# Shaping an antibody interface against ParE

The target was the plasmid stabilization system protein ParE from an unclassified Parabacteroides, possibly just one domain of it.

Target sequence: MARRIVWTQNANLTLKDTLLYFRKRNGNNKYSRQLYDKFNEILLLVAQSPTIGGQTEIDNVRYIIPHPDYMIFYQYDTRKITVLTLWDCRQDPNRLKTKNS

Starting antibody Fv: VH: DVQLQESGPSLVKPSQTLSLTCSVTGDSISRGIWSWIRKFPGNRLEYMGYVFAFGIMYYNPSLKSRISITRDTSKNQYYLDLNSVTTEDTATYYCANLARDYWGQGTLVTVSA VL: DIVLTQSPATLSVTPGNSVSLSCRASQSIFKFLHWYQQKSHESPRLLIKYADELESGIPSRFRGRGRGTRFRLSINSVETEDFGMYFCQQSLLQNYTFGGGTKLEIK

Predicted starting complex, target first:
Amino acid sequence: MARRIVWTQNANLTLKDTLLYFRKRNGNNKYSRQLYDKFNEILLLVAQSPTIGGQTEIDNVRYIIPHPDYMIFYQYDTRKITVLTLWDCRQDPNRLKTKNS
Amino acid sequence: DVQLQESGPSLVKPSQTLSLTCSVTGDSISRGIWSWIRKFPGNRLEYMGYVFAFGIMYYNPSLKSRISITRDTSKNQYYLDLNSVTTEDTATYYCANLARDYWGQGTLVTVSA
Amino acid sequence: DIVLTQSPATLSVTPGNSVSLSCRASQSIFKFLHWYQQKSHESPRLLIKYADELESGIPSRFRGRGRGTRFRLSINSVETEDFGMYFCQQSLLQNYTFGGGTKLEIK
Repeated sequence: MARRIVWTQNANLTLKDTLLYFRKRNGNNKYSRQLYDKFNEILLLVAQSPTIGGQTEIDNVRYIIPHPDYMIFYQYDTRKITVLTLWDCRQDPNRLKTKNS
Repeated sequence: DVQLQESGPSLVKPSQTLSLTCSVTGDSISRGIWSWIRKFPGNRLEYMGYVFAFGIMYYNPSLKSRISITRDTSKNQYYLDLNSVTTEDTATYYCANLARDYWGQGTLVTVSA
Repeated sequence: DIVLTQSPATLSVTPGNSVSLSCRASQSIFKFLHWYQQKSHESPRLLIKYADELESGIPSRFRGRGRGTRFRLSINSVETEDFGMYFCQQSLLQNYTFGGGTKLEIK
């Protein structure tokens, strides 16, 4: 049985903001749905085999690149995949820090 | 108008290190994923790896012990180092940003005694 | 590694006719399959992303379709500028791989 996929509150808010941005920009949900489908499809694979993601300096934290402009950082255990961050690769890396973005 | 330009030697002897520079103008390499890709004689393409922020890089497992990809954001350049080359490393080398479909024009590197 | 097998290796066509190129993946890659064109002495150029999304600036005679393990690139009414190499590439896993290519040449 595949692990459950859980989004942290921060990552979930970022996802919603990202999808809403494209809905407002485009006046419809087509691109937002396509983008979410890309995220979901890779995350379902990660839930079965969490080590397919790229390594980070933290042992149980990995990443995937479901879209060229987005990285998803996640951690995992035997029961679940926890999505920690949805990162827009076009933005300043310093925004990932806790003090400001 | 983003431009990527490969530079480095066109001829390298076996057992030496192949070192290439990608100079980027029109966009900052501090953002995005910046890749190296090579095309062998016979039109076979191989993805070599990338560099990204946060100390994150990826190397093709077939090259893992021999490859290093680094960057210098102050010069807006990123680099390929491939150690212990053989004639099988003869290829056209491209730097690229696949997210934007940006490619350099490619540089042919020949490995020959 | 995910192996991408392209067929045919060479496709000869008279301009004005339509063609279809195949790419088969060794395992499901959902729609994480992209098509590139490379003409002689040029860098690769992205045509189709995510199996069926036409890249901006690419003529509508190019069309992609497929999901899972079987993908096709169609070119409706081939023009003389279309001759060259065509490669598929997968991005499901970060060890990206390319197909062996299909050469499109004049008949």

The site ran from a helix bearing Lys38, Glu41, Ile42 and Leu45, across Tyr63, Ile65 and Met71, to Trp87 and the following loop. The light chain covered the helix, the heavy chain covered the opposite end, and they met around Tyr63 and Ile65.

None of these binders was made or assayed, so all structures and binding effects are computed predictions. Numbering is sequential along each chain, not by an antibody scheme. Binder residues are labelled heavy or light; all others are the target's. Each mutant was built from and compared with the reference, the best design up to that point.

## 1. Light 92 and 96

The first mutant had tyrosine in place of light Leu92, which lay against Ile42 and Leu45, and isoleucine in place of light Tyr96, which grazed Ile65. It was predicted to bind far worse. No reliable binding arrangement emerged, leaving the cause unclear.

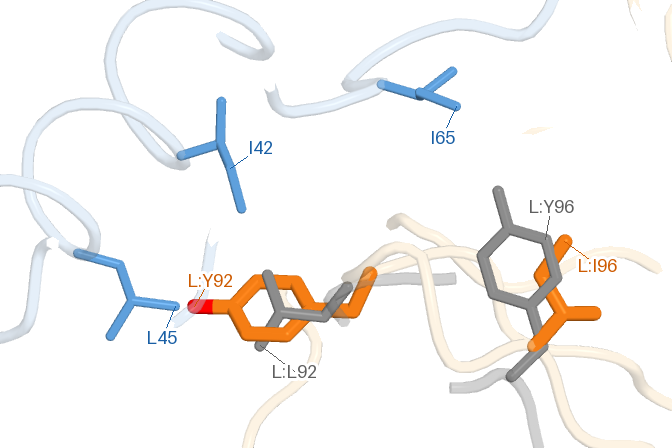
Tyrosine at light 92 and isoleucine at light 96 near Ile42, Leu45 and Ile65, with old side chains gray, new ones orange and target residues blue. In every panel, a dashed line is a polar contact in that particular model; some don't hold up in repeat predictions, and the text doesn't count them.

## 2. Light 53 and 93

Glutamine went in place of light Glu53, a salt-bridge partner of Lys38, and arginine in place of light Leu93, which touched Ile52. The mutant ranked far lower. Glutamine hardly reached Lys38, while arginine still met Ile52. Losing a charge pair and setting a charge against a hydrophobic residue could both have been costly.

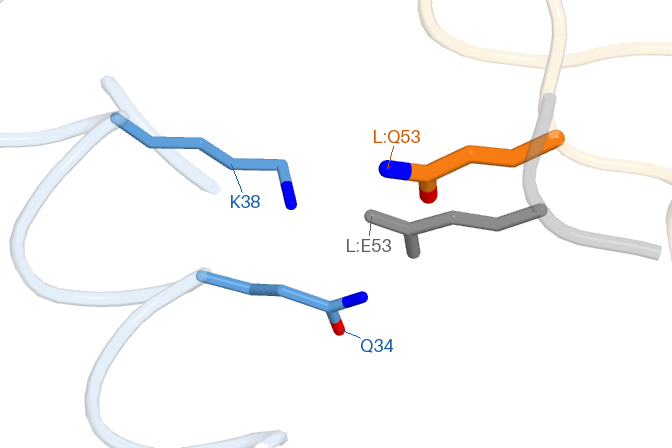
Glutamine at light 53, with Gln34 and Lys38.

## 3. Heavy 57 and light 95

This mutant carried threonine in place of heavy Met57, which brushed Tyr63, and tyrosine in place of light Asn95, which had no stable contact. It came out far behind in the prediction. Neither position gained contacts, but light Gln94 switched its hydrogen bond from Tyr63 to the Ile52 backbone, and light Tyr50 lost its bond to Pro66. The damage may have been indirect, through altered loop shape.

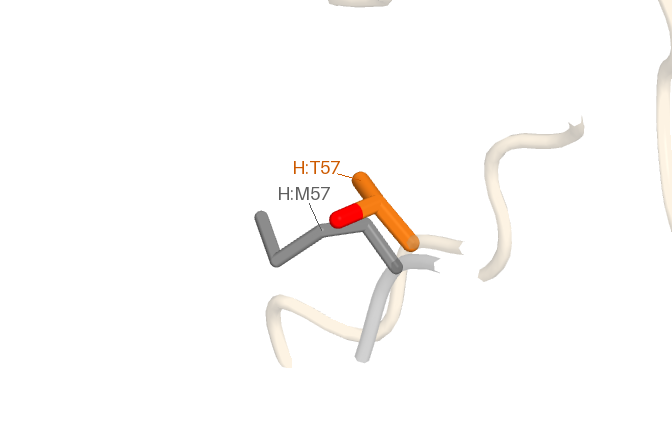
Threonine at heavy 57, with no target residue near enough to draw.

## 4. Light 32 and 94

Arginine was put in place of light Phe32, which rested on Lys38, Ile42 and Pro66, and tyrosine in place of light Gln94, which hydrogen-bonded to Tyr63. The pair was computed to be favorable, and this mutant became the reference.

Arginine kept contact with Ile42 and Pro66, formed a salt bridge with Glu41, and hydrogen-bonded to the Lys38 and Pro66 backbones. Tyrosine spread over Gly53, Gly54, Tyr63 and Ile65. Both made chemical sense: arginine offers several hydrogen-bond donors on a long stalk, and glycines leave room for a flat ring. Their contributions could not be separated.

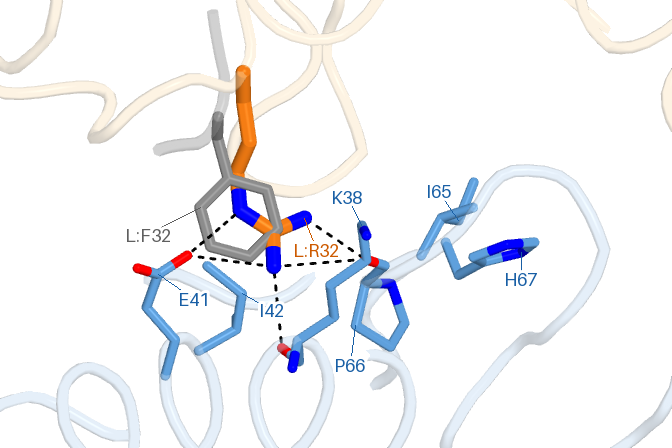
Arginine at light 32 among Lys38, Glu41, Ile42 and Pro66.

## 5. Heavy 50, light 91 and 96

Valine stood in place of heavy Tyr50, which hydrogen-bonded to Tyr63. Tyrosine in place of light Ser91 and tryptophan in place of light Tyr96 changed two residues that skimmed Ile65. The mutant ranked about level, and the reference stayed. Valine made no lasting contact, but the new rings reached Pro68 and Ile65, respectively, so gains and losses may have cancelled.

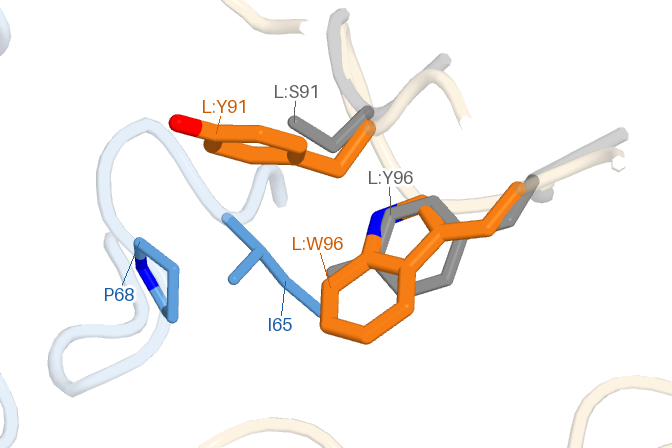
Tyrosine at light 91 and tryptophan at light 96, with Ile65 and Pro68.

## 6. Heavy 56, light 32 and 93

The replacements were methionine in place of heavy Ile56 (against Thr56, Tyr63 and Phe73), asparagine in place of light Arg32 (bonded to Lys38, Glu41 and Pro66), and isoleucine in place of light Leu93 (against Ile52). Predicted binding was much worse. Methionine and isoleucine preserved the old contacts, whereas asparagine made only a hydrogen bond to Lys38. Losing arginine's reach and charge was the likeliest cause.

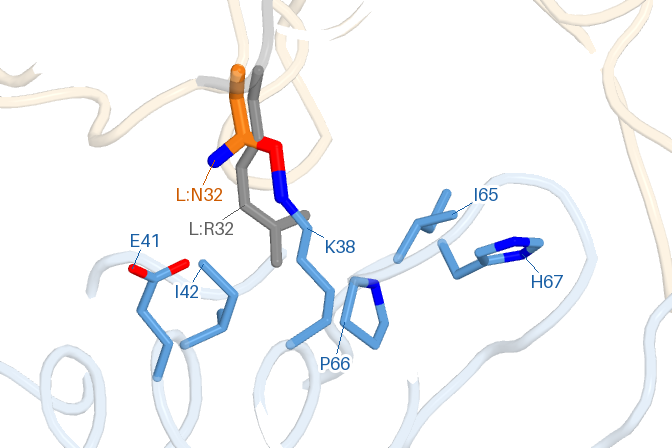
Asparagine at light 32, with Lys38, Glu41, Ile42 and Pro66.

## 7. Heavy 54 and light 94

Here tyrosine was in place of heavy Phe54, which contacted Trp87 and Pro93, and valine in place of light Tyr94, which covered the glycine patch. The combination was predicted to be harmful. The new tyrosine missed Pro93, and valine, probably too small for the patch, reached only Gly54 and Tyr63. A backbone hydrogen bond between light Leu93 and Ile65 also disappeared.

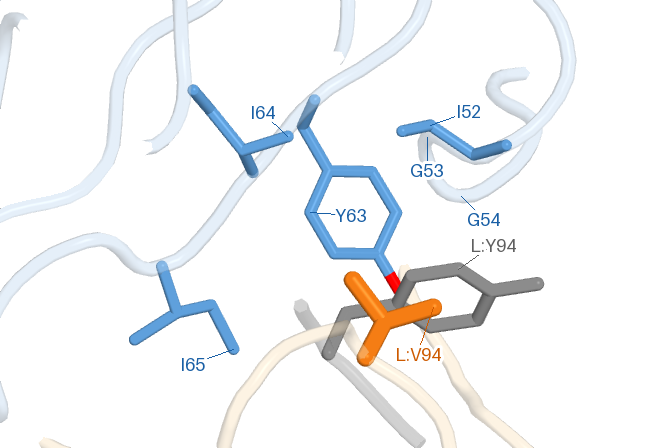
Valine at light 94, with Gly53, Gly54, Tyr63 and Ile65.

## 8. Heavy 30, light 50 and 93

Phenylalanine went in place of both heavy Ser30, hydrogen-bonded to Asp92, and light Leu93, beside Ile52. Threonine went in place of light Tyr50, which leaned on Lys38. This mutant ranked lower. The heavy-chain ring found Trp87 and the light-chain ring added Ile42 and Leu45, but threonine scarcely met Lys38, and heavy Arg100 lost a salt bridge with Asp69. The added packing apparently did not repay the losses.

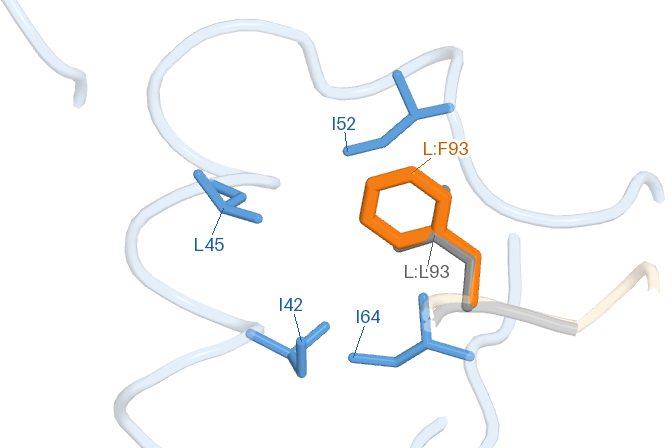
Phenylalanine at light 93, with Ile42, Leu45 and Ile52.

## 9. Heavy 50 and 56, light 94

Valine in place of heavy Tyr50 accompanied arginine in place of both heavy Ile56 and light Tyr94. All three old residues touched Tyr63. The mutant was predicted to bind worse. Heavy Arg56 paired with Glu57 but left Thr56 and Phe73, light Arg94 hydrogen-bonded to Tyr63 but left Gly53 and Ile65, and valine lost steady contact. New polar bonds seemed a poor trade for nonpolar coverage here.

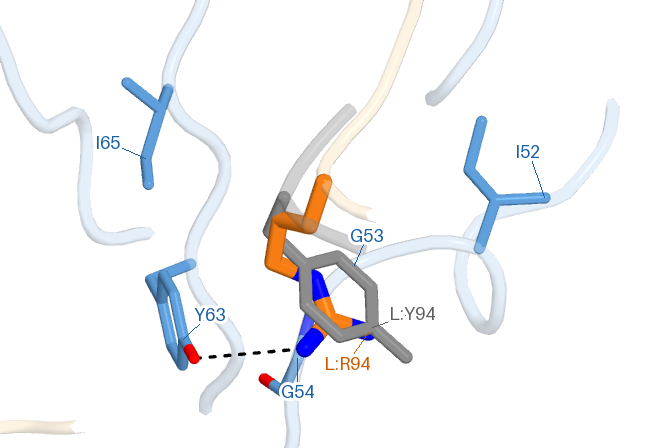
Arginine at light 94, with Gly53, Gly54, Tyr63 and Ile65.

## 10. Heavy 52 and 57, light 32

This mutant had tyrosine in place of heavy Phe52 (against Met71, Trp87 and Cys89), tryptophan in place of heavy Met57 (just touching Tyr63), and valine in place of light Arg32 (bridging helix and loop). It fell far behind in the prediction. Tyrosine held Met71 and Cys89 and hydrogen-bonded to Trp87, while tryptophan added nothing. Valine made no stable contact, again implicating the loss of arginine.

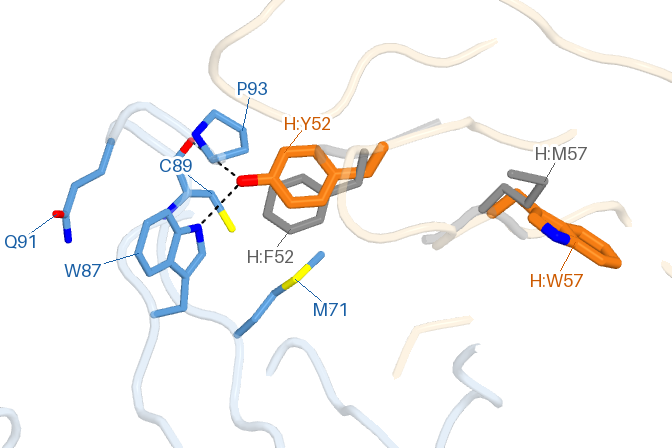
Tyrosine at heavy 52 and tryptophan at heavy 57, with Met71, Trp87 and Cys89.

## 11. Light 91 and 92

Proline was put in place of light Ser91, at the edge of Ile65, and phenylalanine in place of light Leu92, on Ile42 and Leu45. The pair was predicted to be harmless but no improvement, so it was not kept. Each inherited its predecessor's contacts. Since a ring fitted at light 92, ring size alone probably did not explain the first mutant.

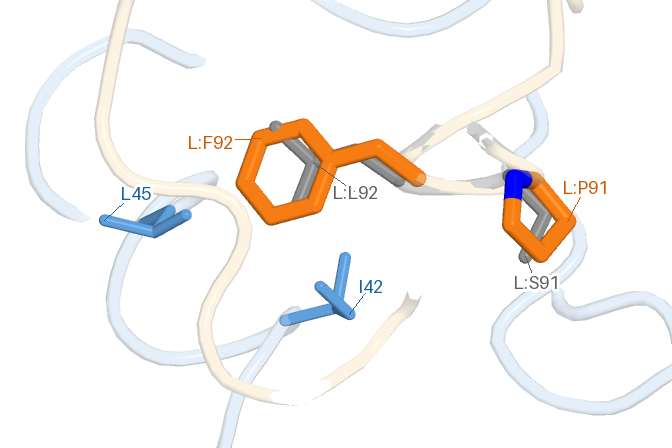
Proline at light 91 and phenylalanine at light 92, with Ile42 and Leu45.

## 12. Heavy 56 and light 30

Tyrosine stood in place of heavy Ile56, which met Thr56, Tyr63 and Phe73, and threonine in place of light Phe30, which covered Glu41, Ile42 and Leu45. The result was computed to be unfavorable. Tyrosine lost Tyr63, and threonine retained only Glu41. Thinner hydrophobic contact in either place could account for the decline.

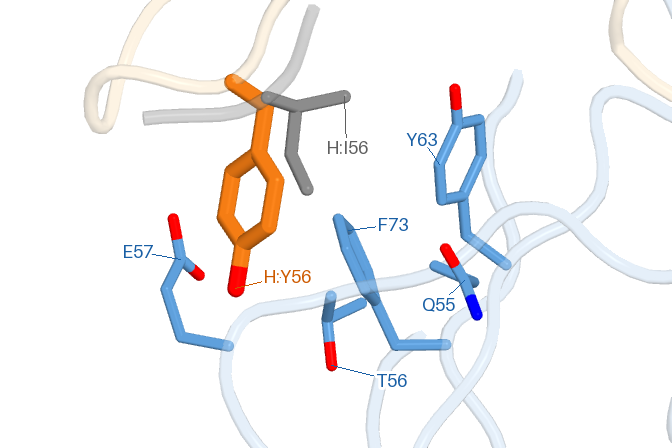
Tyrosine at heavy 56, with Thr56, Tyr63 and Phe73.

## 13. Heavy 50 and 53

Phenylalanine went in place of heavy Tyr50, hydrogen-bonded to Tyr63, and valine in place of heavy Ala53, next to Pro93. The ranking hardly moved, and the reference stood. Phenylalanine settled against Tyr63 and Ile65, and valine stayed on Pro93. Packing may have compensated for the missing hydroxyl.

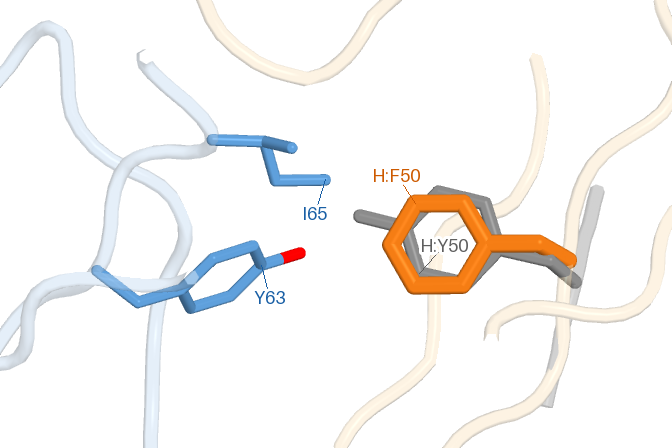
Phenylalanine at heavy 50, with Tyr63 and Ile65.

## 14. Heavy 54, light 32 and 94

The mutant combined glycine in place of heavy Phe54 (on Trp87 and Pro93), alanine in place of light Arg32 (paired with Glu41), and glutamine in place of light Tyr94 (over the glycine patch). It ranked far lower. The complex could not be modelled with confidence, perhaps because three large contacting side chains were lost at once.

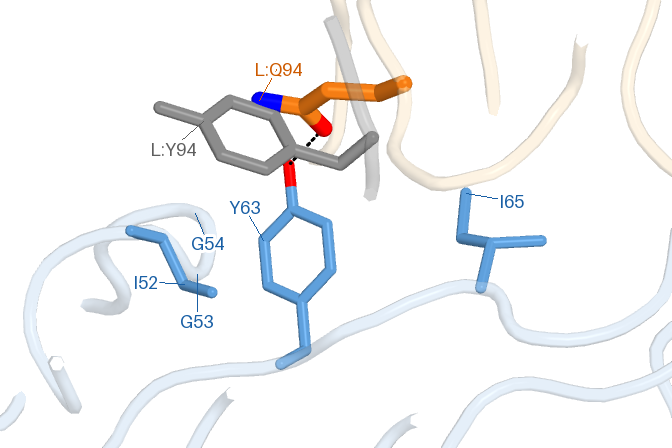
Glutamine at light 94, with Gly53, Gly54, Tyr63 and Ile65.

## 15. Heavy 50 and 54, light 91

Phenylalanine in place of heavy Tyr50 (bonded to Tyr63) came with glycine in place of heavy Phe54 (on Trp87 and Pro93) and tyrosine in place of light Ser91 (grazing Ile65). This mutant came out ahead in the prediction and became the reference.

Phenylalanine lay against Tyr63 and Ile65, tyrosine reached Pro68, and glycine only brushed Thr98. Heavy Ile56 gained Met71, and the heavy Met57 backbone hydrogen-bonded to Tyr63, suggesting that glycine let the loop reseat. Each replacement had appeared before in a mutant that brought no gain, so none could be credited alone.

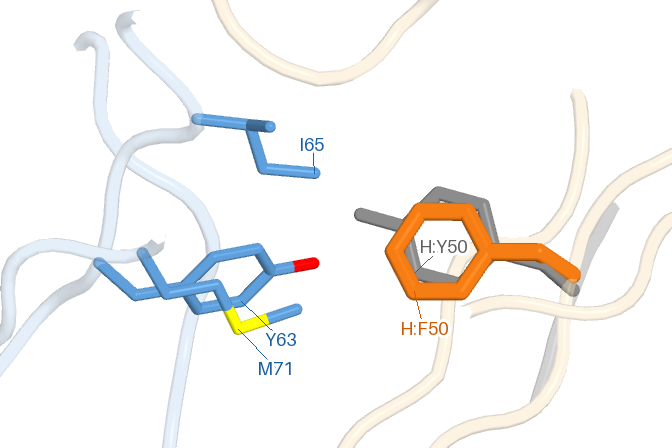
Phenylalanine at heavy 50, with Tyr63, Ile65 and Met71.

## 16. Light 32 and 94

Lysine was put in place of light Arg32, bonded to Lys38, Glu41 and Pro66, and threonine in place of light Tyr94, spanning Gly53, Gly54, Tyr63 and Ile65. The mutant was predicted to bind worse. Lysine kept the salt bridge and the Pro66 bond but missed the Lys38 backbone. Threonine touched only Tyr63, and light Leu93 lost its backbone bond to Ile65. Either smaller side chain may have been responsible.

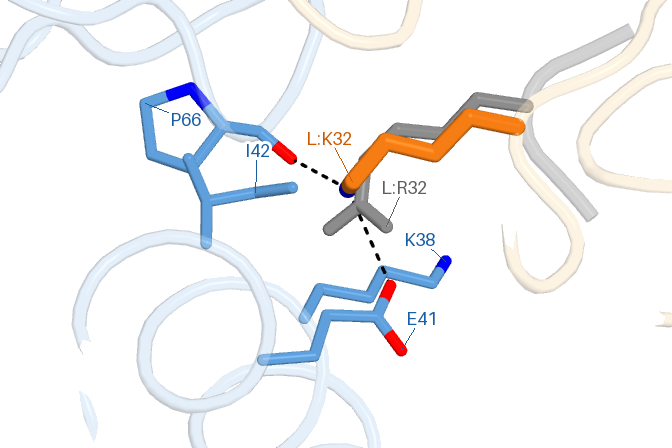
Lysine at light 32, with Lys38, Glu41, Ile42 and Pro66.

## 17. Heavy 30, light 32 and 92

Aspartate went in place of heavy Ser30 (skimming Pro93), lysine in place of light Arg32 (paired with Glu41), and isoleucine in place of light Leu92 (on Ile42 and Leu45). The set was computed to be strongly unfavorable. Aspartate contacted Pro93, but lysine formed no salt bridge this time, and isoleucine barely reached the helix. Weaker contact with the helix at two adjacent spots was a plausible cause.

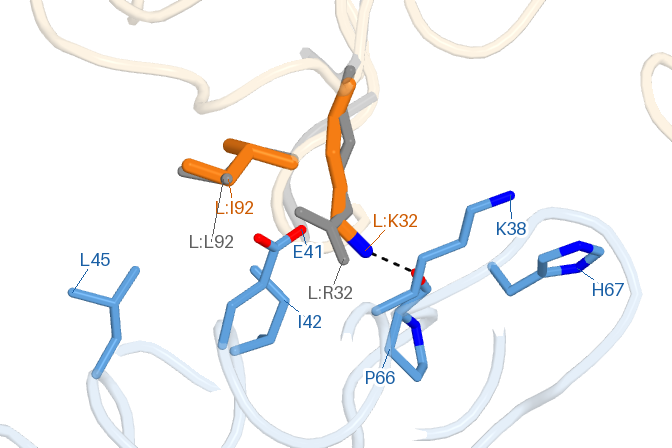
Lysine at light 32 and isoleucine at light 92, with Glu41, Ile42, Leu45 and Pro66.

## The best design and what the target wants

Mutant 15 was the best overall, carrying heavy Phe50 and Gly54 with light Arg32, Tyr91 and Tyr94. It ranked far above the start, with a confidently predicted interface.

Final sequence: VH: DVQLQESGPSLVKPSQTLSLTCSVTGDSISRGIWSWIRKFPGNRLEYMGFVFAGGIMYYNPSLKSRISITRDTSKNQYYLDLNSVTTEDTATYYCANLARDYWGQGTLVTVSA VL: DIVLTQSPATLSVTPGNSVSLSCRASQSIFKRLHWYQQKSHESPRLLIKYADELESGIPSRFRGRGRGTRFRLSINSVETEDFGMYFCQQYLLYNYTFGGGTKLEIK

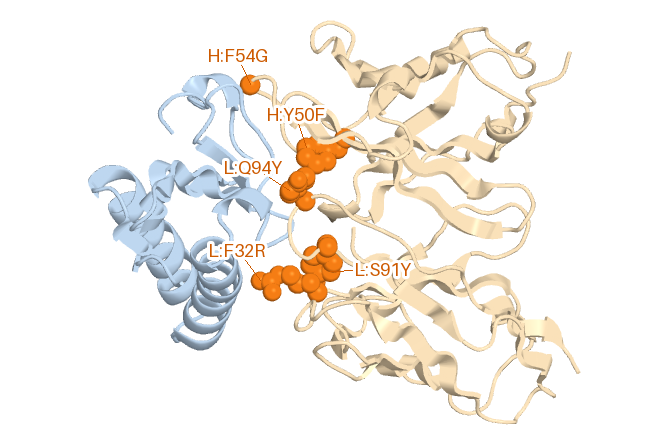
The final complex, with the target pale blue, the binder pale orange and side chains that differ from the start as orange spheres.

Every mutant combined replacements, so preferences at single positions remained inferences. At the helix, the predictions favored arginine at light 32, which engaged Glu41 and the Lys38 and Pro66 backbones together. They also favored hydrophobic cover for Ile42 and Leu45, from phenylalanine at light 30 and leucine or phenylalanine at light 92.

In the center, they favored tyrosine at light 94 over the glycines, Tyr63 and Ile65. The best design surrounded this region with heavy Phe50, heavy Ile56 and light Leu93, and set light Tyr91 against Pro68. Farther along, heavy Phe52 covered Met71, Trp87 and Cys89, while heavy 54 could do without a ring.

The predictions argued against shortening light 32, giving up the ring at light 94, and trading nonpolar coverage around Tyr63 for charged side chains.